# Variants of an antibody Fv against PqqD

Target, the pyrroloquinoline quinone biosynthesis peptide chaperone PqqD: MFRWEESQQAYVLMYPEGIVKLNTTAGEILTRCNGTNTVDDIVHQLSKLFSEQPEFIEPRVHQFLEVCHGKGWIQPQS

Starting Fv, numbered sequentially along each chain: VH: QVQLVQSGAEVKKPGSSVKVSCKASGGTLSDYNIHWVRQAPGQGLEYLGYIIPDYDSANYNEKFKGRVTITADKSTSTAYMELSSLRSEDTAVYYCARERFTISAGGMDYWGQGTMVTVSS VL: DVVMTQSPLSLPVTLGQPASISCRSSQSVQYSSGGSILYWFQQRPGQSPRRLIYKISTRASGVPDRFSGSGSGTDFTLKISRVEAEDVGVYYCMQEQGTRYTFGQGTKLEIK

Predicted structure:
């Protein structure tokens, strides 16, 4: 389970066995992994949110999605 | 303000392994990625891989497939790079470099002092 | 695999004159954003590398404004408007693309 946790001032990812605290960047990416957004959609939404060029954001999205995929936090889209 | 301090020089025999440490002094590994880069004598820089310590997630240059392992211990603020099945061509200075994990690309702003690893018979 | 090719590999320069170093990405998979992130590093003799430029053209803190980076697509350039004695060393470009990081071969800058 993924949510903002006020007591920790952070996004958290909850497993049956524990909690993973996420930094703001990781949390904003994961919030946009909704089953309908493409990577391009996520990059452009974050570009607007952070006022940064998409090409400077895209590597960070890919890096974190690799984390998510390796941990089984999300399912890959083929 | 965060300094990266690496372990001392090592002399190894072919076929053995080496584990180099990189300690974040005056800070923490939280919110940082740690990159590993090497440089053989008289040669250019060669990228090995990185770790995101917050998630214990590493990614490697394909060239080193199966020989390099990058880990981190957040409790001691130390990252490690282990290279196995050493060969003479692995003789190099090994550097760690940090990157603050933010939404915008812009890494390797601070580098460790380097660790000389010599592989000889 | 991406190969970063630097030109020239050796660059003798007269003090006070401009210098220009080229970096070309071979064949890269283009992401939807259309770009790769390019860095320039300086390595003075006997020292660890030092970041000069990131995000293609942004100077790192403490880097003099005589250094500038430019480029797009597969072609990138580092320029030094007036070379000083302290600029002696080897310059490396590096491309960041997704989870891959690739260095160029380096360009050795020397004073004539």
């Amino acid at each position: 389970m993924f949510r903002w946790e006020e007591s920790q001032q952070a996004y958290v990812l909850m497993y049956p066995e524990g909690i993973v605290k996420l930094n703001t960047t990781a949390g904003e990416i994961l919030t946009r992994c909704n089953g309908t957004n493409t990577v391009d959609d996520i990059v452009h939404q974050l570009s607007k949110l952070f006022s940064e060029q998409p090409e400077f954001i895209e590597p960070r999205v890919h890096q974190f999605l690799e984390v998510c995929h390796g941990k089984g936090w999300i399912q890959p889209q083929s | 303000q965060v300094q990266l301090v690496q372990s001392g020089a090592e002399v190894k025999k072919p076929g053995s392994s080496v584990k180099v440490s990189c300690k974040a002094s005056g800070g923490t590994l939280s919110d940082y990625n740690i990159h590993w880069v090497r440089q053989a004598p008289g040669q250019g820089l060669e990228y090995l891989g990185y770790i995101i310590p917050d998630y214990d997630s590493a990614n490697y240059n394909e060239k080193f497939k199966g020989r390099v392992t990058i880990t981190a211990d957040k409790s001691t603020s130390t990252a490690y790079m282990e290279l196995s099945s050493l060969r003479s061509e692995d003789t190099a200075v090994y550097y760690c470099a940090r990157e603050r994990f933010t939404i915008s690309a812009g890494g390797m702003d601070y580098w460790g002092q380097g660790t000389m690893v010599t592989v000889s018979s | 695999d991406v190969v970063m090719t630097q030109s020239p590999l050796s660059l003798p320069v007269t003090l006070g004159q401009p210098a220009s170093i080229s970096c070309r990405s071979s064949q890269s998979v283009q992401y939807s954003s259309g770009g790769s992130i390019l860095y320039w590093f300086q390595q003075r003799p006997g020292q660890s590398p030092r970041r000069l430029i990131y995000k293609i053209s942004t100077r790192a803190s403490g880097v003099p404004d005589r250094f500038s980076g430019s480029g797009s697509g597969t072609d990138f350039t580092l320029k030094i408007s007036r070379v000083e004695a302290e600029d002696v060393g080897v310059y490396y470009c590096m491309q960041e693309q997704g989870t891959r990081y690739t260095f160029g071969q380096g360009t050795k800058l020397e004073i004539k």

All structures and effects on binding below were computed, not measured.

## Light E96Q

Light E96Q, in CDR-L3, gave much higher predicted affinity. The glutamate had rested against target P59, with a salt bridge to R60 and a hydrogen bond to Q63, whereas glutamine only grazed P59 and Q63. Heavy R100 gained a backbone hydrogen bond to target R60, but other polar contacts dropped out, so the contacts did not readily explain the gain. Removing a negative charge facing an acid-rich surface may have helped. The change was carried forward.

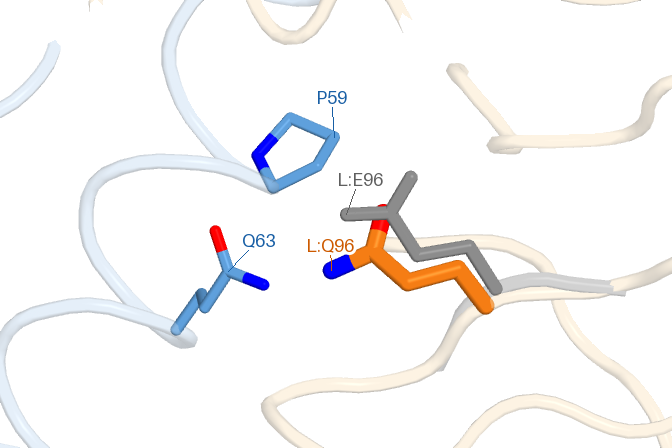
Light E96Q near target P59 and Q63, with the old binder overlaid on the new pose, the old side chain gray, the new one orange and target residues blue. Each close-up shows one of several predicted models, with close polar atoms joined by dashes; the text goes by what most predictions agree on, which may be fewer bonds.

## Light G98L

Predicted affinity was higher again with light G98L, also in CDR-L3. Glycine had offered a backbone hydrogen bond to target Q63; leucine instead lay against target E58 and H62, probably covering surface that glycine could not reach. Heavy Y50 also met target Q63, and heavy N59 hydrogen-bonded to target E66. With both changes, this became the best design so far.

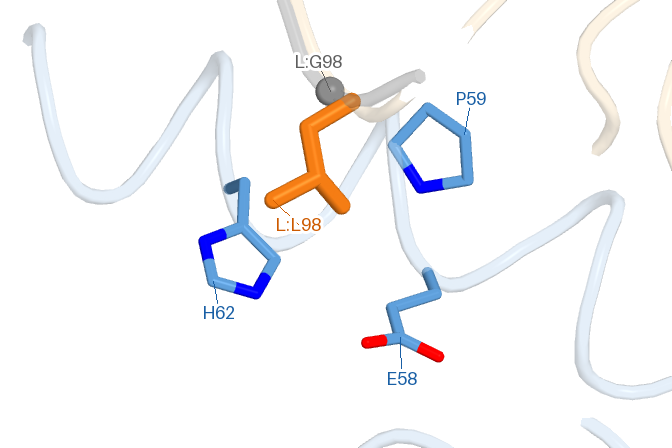
Light G98L overlaid in the new pose, beside target E58, P59 and H62.

## Heavy Y55N / light S33G

Combining heavy Y55N in CDR-H2 with light S33G in CDR-L1 made predicted affinity much lower than in the best design so far. The tyrosine had nestled among target L22, F64, V67 and W73, with a backbone hydrogen bond to K71; asparagine reached only W73. Light S33G exchanged contacts with target P54 and E55 for a backbone hydrogen bond to E58. Uncovering the hydrophobic patch was a plausible cost, though neither change was tested alone.

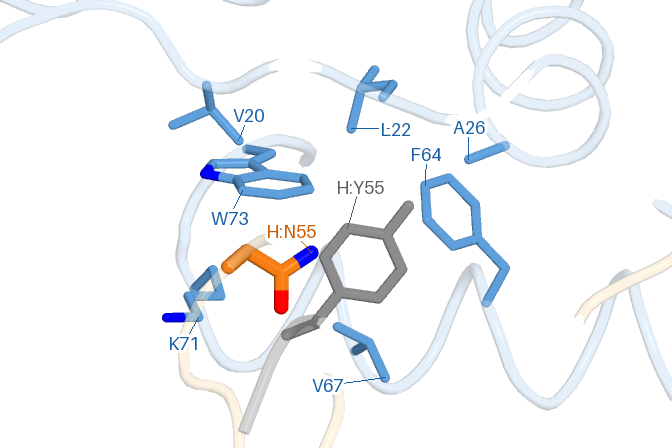
Heavy Y55N among target V20, L22, A26, F64, V67, K71 and W73.

## Heavy T102F

In CDR-H3, heavy T102F lowered predicted affinity. Both residues made the same backbone hydrogen bond to target R60, so the contacts offered no explanation. The ring may have added hydrophobic bulk with nowhere to bury it.

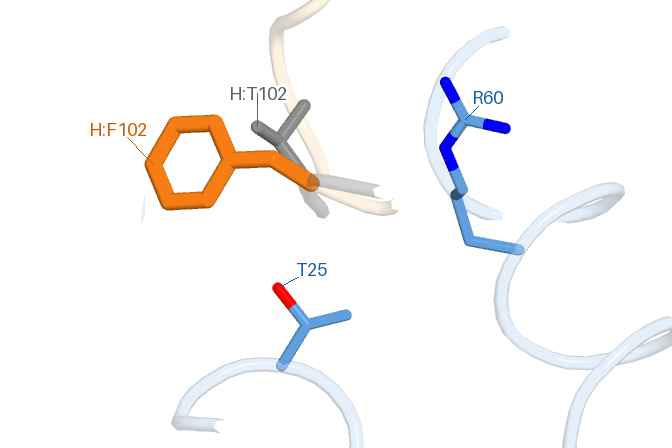
Heavy T102F beside target T25 and R60.

## Light K55V

The CDR-L2 variant light K55V had lower predicted affinity. In the best design so far, lysine leaned on target F56 and formed a salt bridge with E52. Valine kept only the F56 contact, suggesting that the charge mattered.

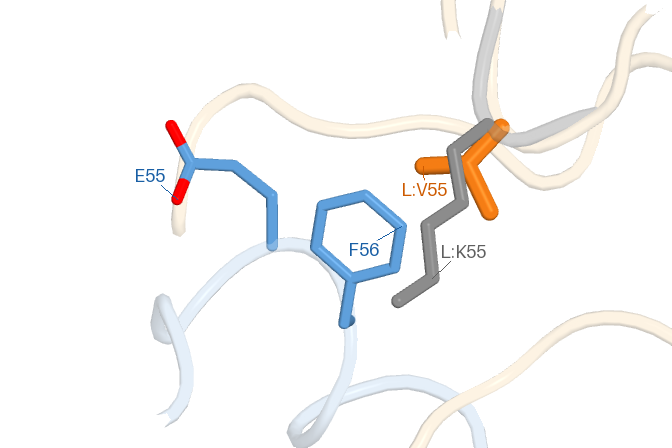
Light K55V overlaid in the new pose, near target E55 and F56.

## Heavy T102N/S104D

Predicted affinity was much lower with heavy T102N/S104D in CDR-H3. Asparagine preserved the backbone hydrogen bond to target R60. Serine had hydrogen-bonded to target E52, but aspartate hardly reached it, and heavy I103 lost its hydrogen bond to target T25 and its contact with L46. Repulsion between aspartate and target E52 was plausible, although the effects of the two changes could not be separated.

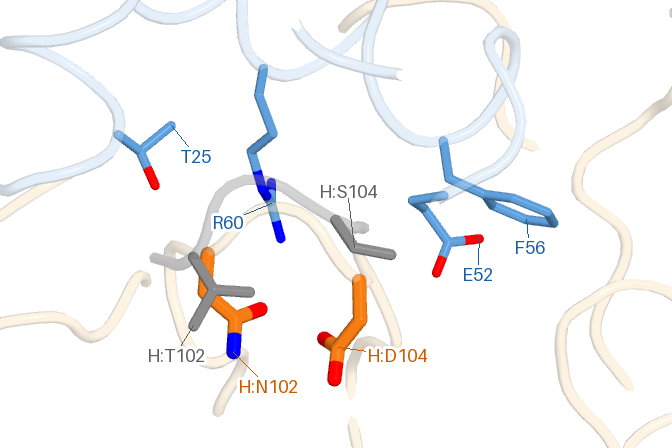
Heavy T102N/S104D with target T25, E52, F56 and R60.

## Heavy T102L

Heavy T102L left predicted affinity much lower. The backbone hydrogen bond to target R60 survived, but the neighbors suffered: heavy F101 lost packing against target N23, heavy I103 left target L46, and heavy S104 lost its hydrogen bond to target E52. Leucine seemed to disturb how the loop sat.

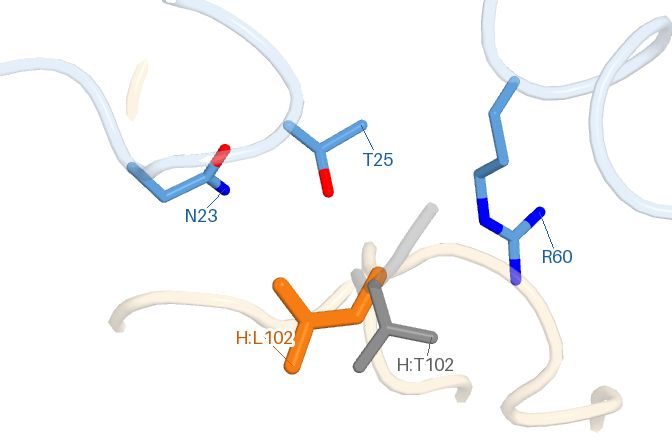
Heavy T102L near target N23, T25 and R60.

## Light K55M

With light K55M, predicted affinity was lower. Methionine resembles lysine in shape and still touched target F56, but could not form the salt bridge to E52. As with valine, hydrophobic contact apparently could not replace the positive charge.

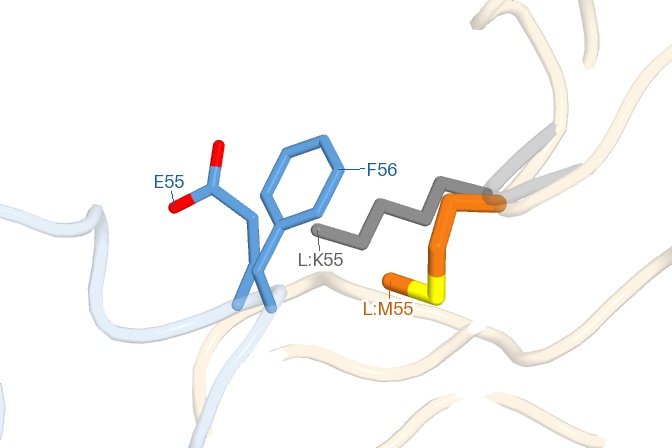
Light K55M overlaid in the new pose, beside target E55 and F56.

## Heavy Y55Q / light L98A

The pair heavy Y55Q / light L98A gave much lower predicted affinity. Glutamine retained most of the tyrosine's contacts but lost target V67. Alanine gave up target E58 and H62 and recovered the backbone hydrogen bond to Q63 seen with glycine. Both changes probably reduced hydrophobic burial, and either could have driven the loss.

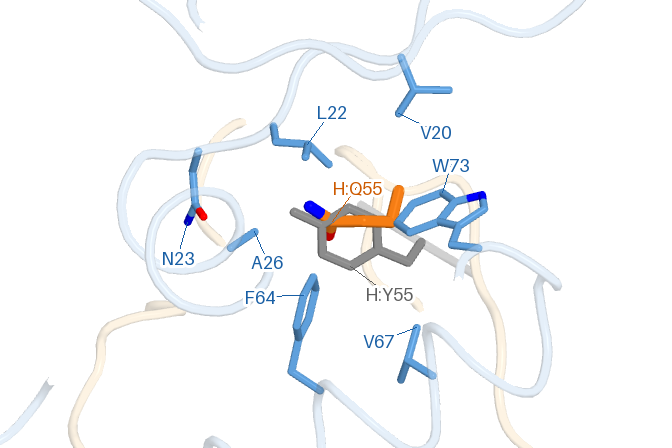
Heavy Y55Q among target V20, L22, N23, A26, F64, V67 and W73.

## Heavy A105K

Much lower predicted affinity followed heavy A105K in CDR-H3. Alanine had tucked against target P59 and made a main-chain hydrogen bond with the backbone of F56. Lysine held no consistent contact with the target. Such a close backbone approach likely left no room for a long, charged side chain.

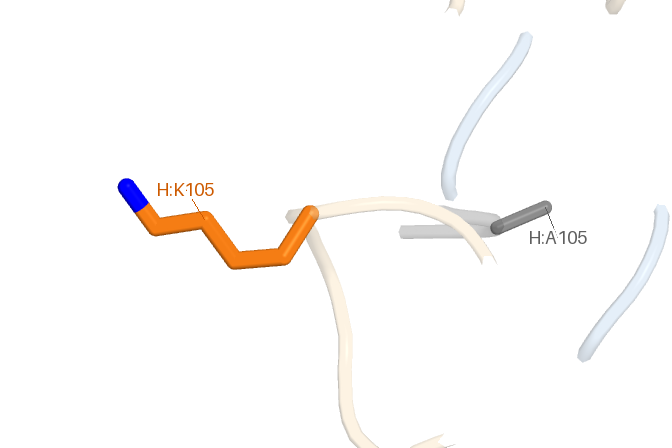
Heavy A105K overlaid in the new pose, with no target residue near enough to draw.

## Heavy T102Q

Heavy T102Q left predicted affinity about the same and was not kept. The backbone hydrogen bond to target R60 persisted, while heavy I103 gained packing against target T25 and heavy N59 lost its bond to target E66. Since glutamine is fairly large, size alone seemed unlikely to explain the leucine and phenylalanine results.

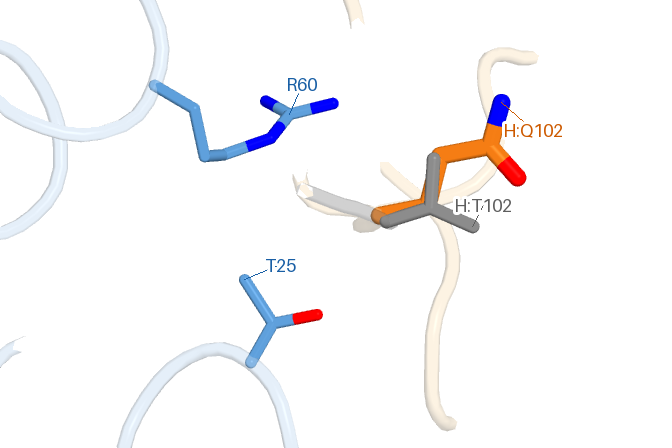
Heavy T102Q next to target T25 and R60.

## Light G35D/L98T

Predicted affinity came out lower for light G35D/L98T, in CDR-L1 and CDR-L3. Where glycine had only brushed target E55, aspartate placed a like charge nearby. Threonine kept contact with target H62 and made a backbone hydrogen bond to Q63, but lost the leucine's contact with E58. Repulsion, reduced packing or both could have been responsible.

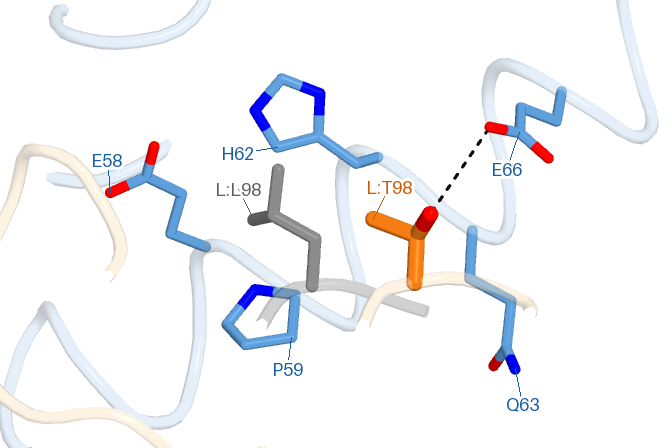
Light L98T with target E58, P59, H62, Q63 and E66.

## Heavy T102S

Predicted affinity was essentially unchanged by heavy T102S, and threonine stayed. Serine made the same backbone hydrogen bond to target R60, with no shifts in other contacts, so the threonine's methyl group appeared dispensable.

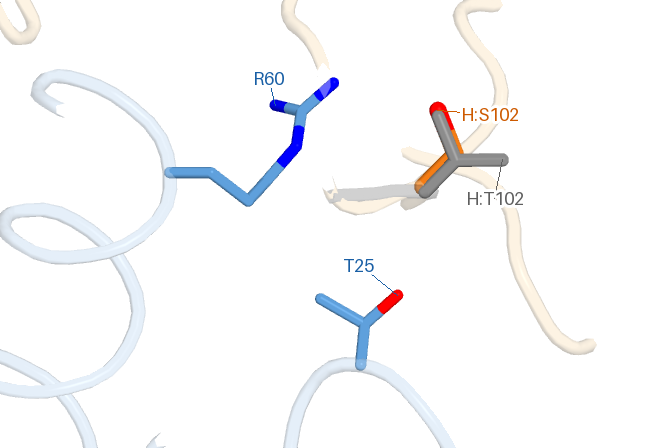
Heavy T102S beside target T25 and R60.

## Heavy Y50F

Heavy Y50F, in CDR-H2, made no appreciable difference to predicted affinity and was not adopted. Either ring rested against target Q63, suggesting that the hydroxyl added little. Heavy S57 lost contact with target V67, and heavy N59 with target E66, at no evident cost.

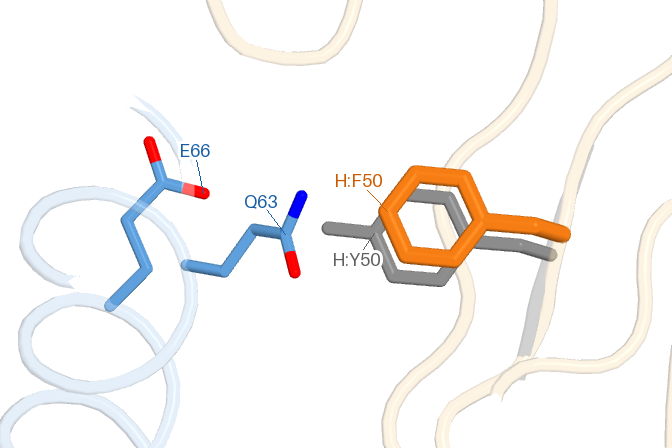
Heavy Y50F near target Q63 and E66.

## Heavy Y50T/S57D

Together, the CDR-H2 changes heavy Y50T/S57D lowered predicted affinity. Threonine no longer reached target Q63, and aspartate touched target K71 where serine had touched V67. Heavy D31 also lost its hydrogen bond to target N23. Losing the ring may have mattered, but this variant did not isolate it.

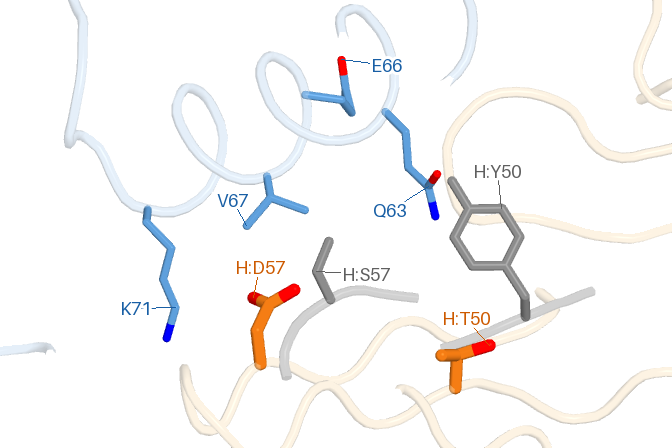
Heavy Y50T/S57D with target Q63, E66, V67 and K71.

## Heavy E99N/I103Q

For heavy E99N/I103Q in CDR-H3, predicted affinity was much lower. Glutamate had formed a salt bridge with target R60, while isoleucine had sat against target L46, F50 and I57, with a backbone hydrogen bond to T25. The variant could not be placed reliably on the target, so its contacts were unknown. Removing a charge pair and a hydrophobic anchor together may have unseated the loop.

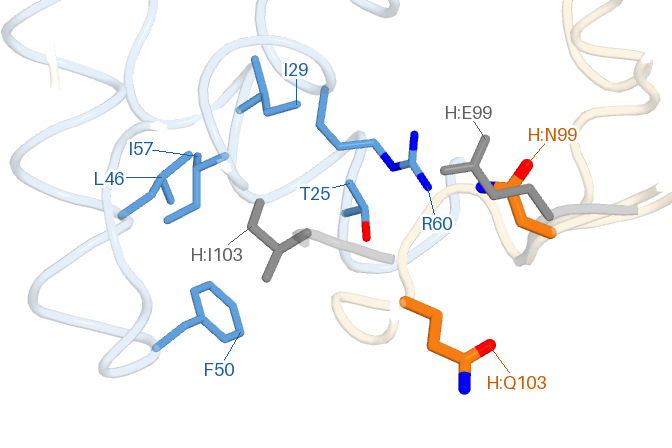
Heavy E99N/I103Q overlaid on the earlier design's pose, with target T25, I29, L46, F50, I57 and R60.

## Heavy N33L / light Y31I

Heavy N33L / light Y31I, in CDR-H1 and CDR-L1, gave higher predicted affinity, and both changes were kept. Leucine, like the asparagine before it, only skimmed target R60 and Q63. The tyrosine had lain across target E55, E58 and P59, whereas isoleucine just grazed E58.

The new contacts arose elsewhere: heavy I103 reached target I29, light I56 met target F56, and light S33 moved its hydrogen bond from target E55 to E58. The benefit may therefore have come from a reseating of the loops, and could not be assigned to either change alone.

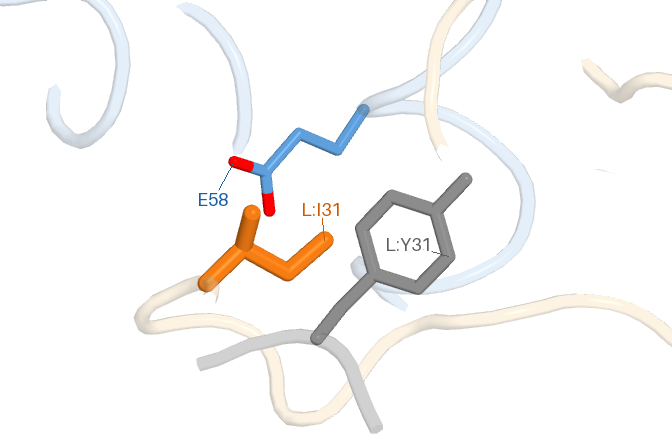
Light Y31I overlaid in the new pose, beside target E58.

## The resulting design and what PqqD wants from a binder

The best design overall carried heavy N33L and light Y31I/E96Q/G98L. Its predicted affinity was much higher than that of the starting Fv, and its interface was modelled with moderate confidence.

Final sequence: VH: QVQLVQSGAEVKKPGSSVKVSCKASGGTLSDYLIHWVRQAPGQGLEYLGYIIPDYDSANYNEKFKGRVTITADKSTSTAYMELSSLRSEDTAVYYCARERFTISAGGMDYWGQGTMVTVSS VL: DVVMTQSPLSLPVTLGQPASISCRSSQSVQISSGGSILYWFQQRPGQSPRRLIYKISTRASGVPDRFSGSGSGTDFTLKISRVEAEDVGVYYCMQQQLTRYTFGQGTKLEIK

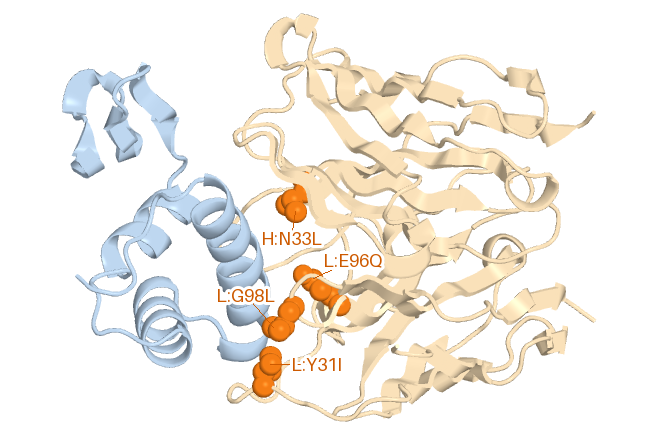
The final complex, with the target pale blue, the binder pale orange and side chains that differ from the start as orange spheres.

The predictions favored covering two hydrophobic patches: an aromatic heavy Y55 against target L22, F64, V67 and W73, and an aliphatic heavy I103 against target I29, L46 and F50. They also favored keeping the salt bridges from heavy E99 to target R60 and from light K55 to target E52. Of these binder positions, only light K55 was tested alone.

In CDR-H3, which made many of its hydrogen bonds through the backbone, the favored designs had a small alanine at heavy 105, serine at heavy 104, and threonine, serine or glutamine at heavy 102. Elsewhere, the predictions preferred neutral glutamine at light 96, leucine at light 98, and the aliphatic pair of heavy L33 and light I31. Tyrosine and phenylalanine served about equally at heavy 50.

They disfavored large hydrophobic residues at heavy 102, lysine at heavy 105 and loss of the positive charge at light 55. On the less direct evidence of paired changes, they also argued against placing new acidic side chains beside target E52 or E55.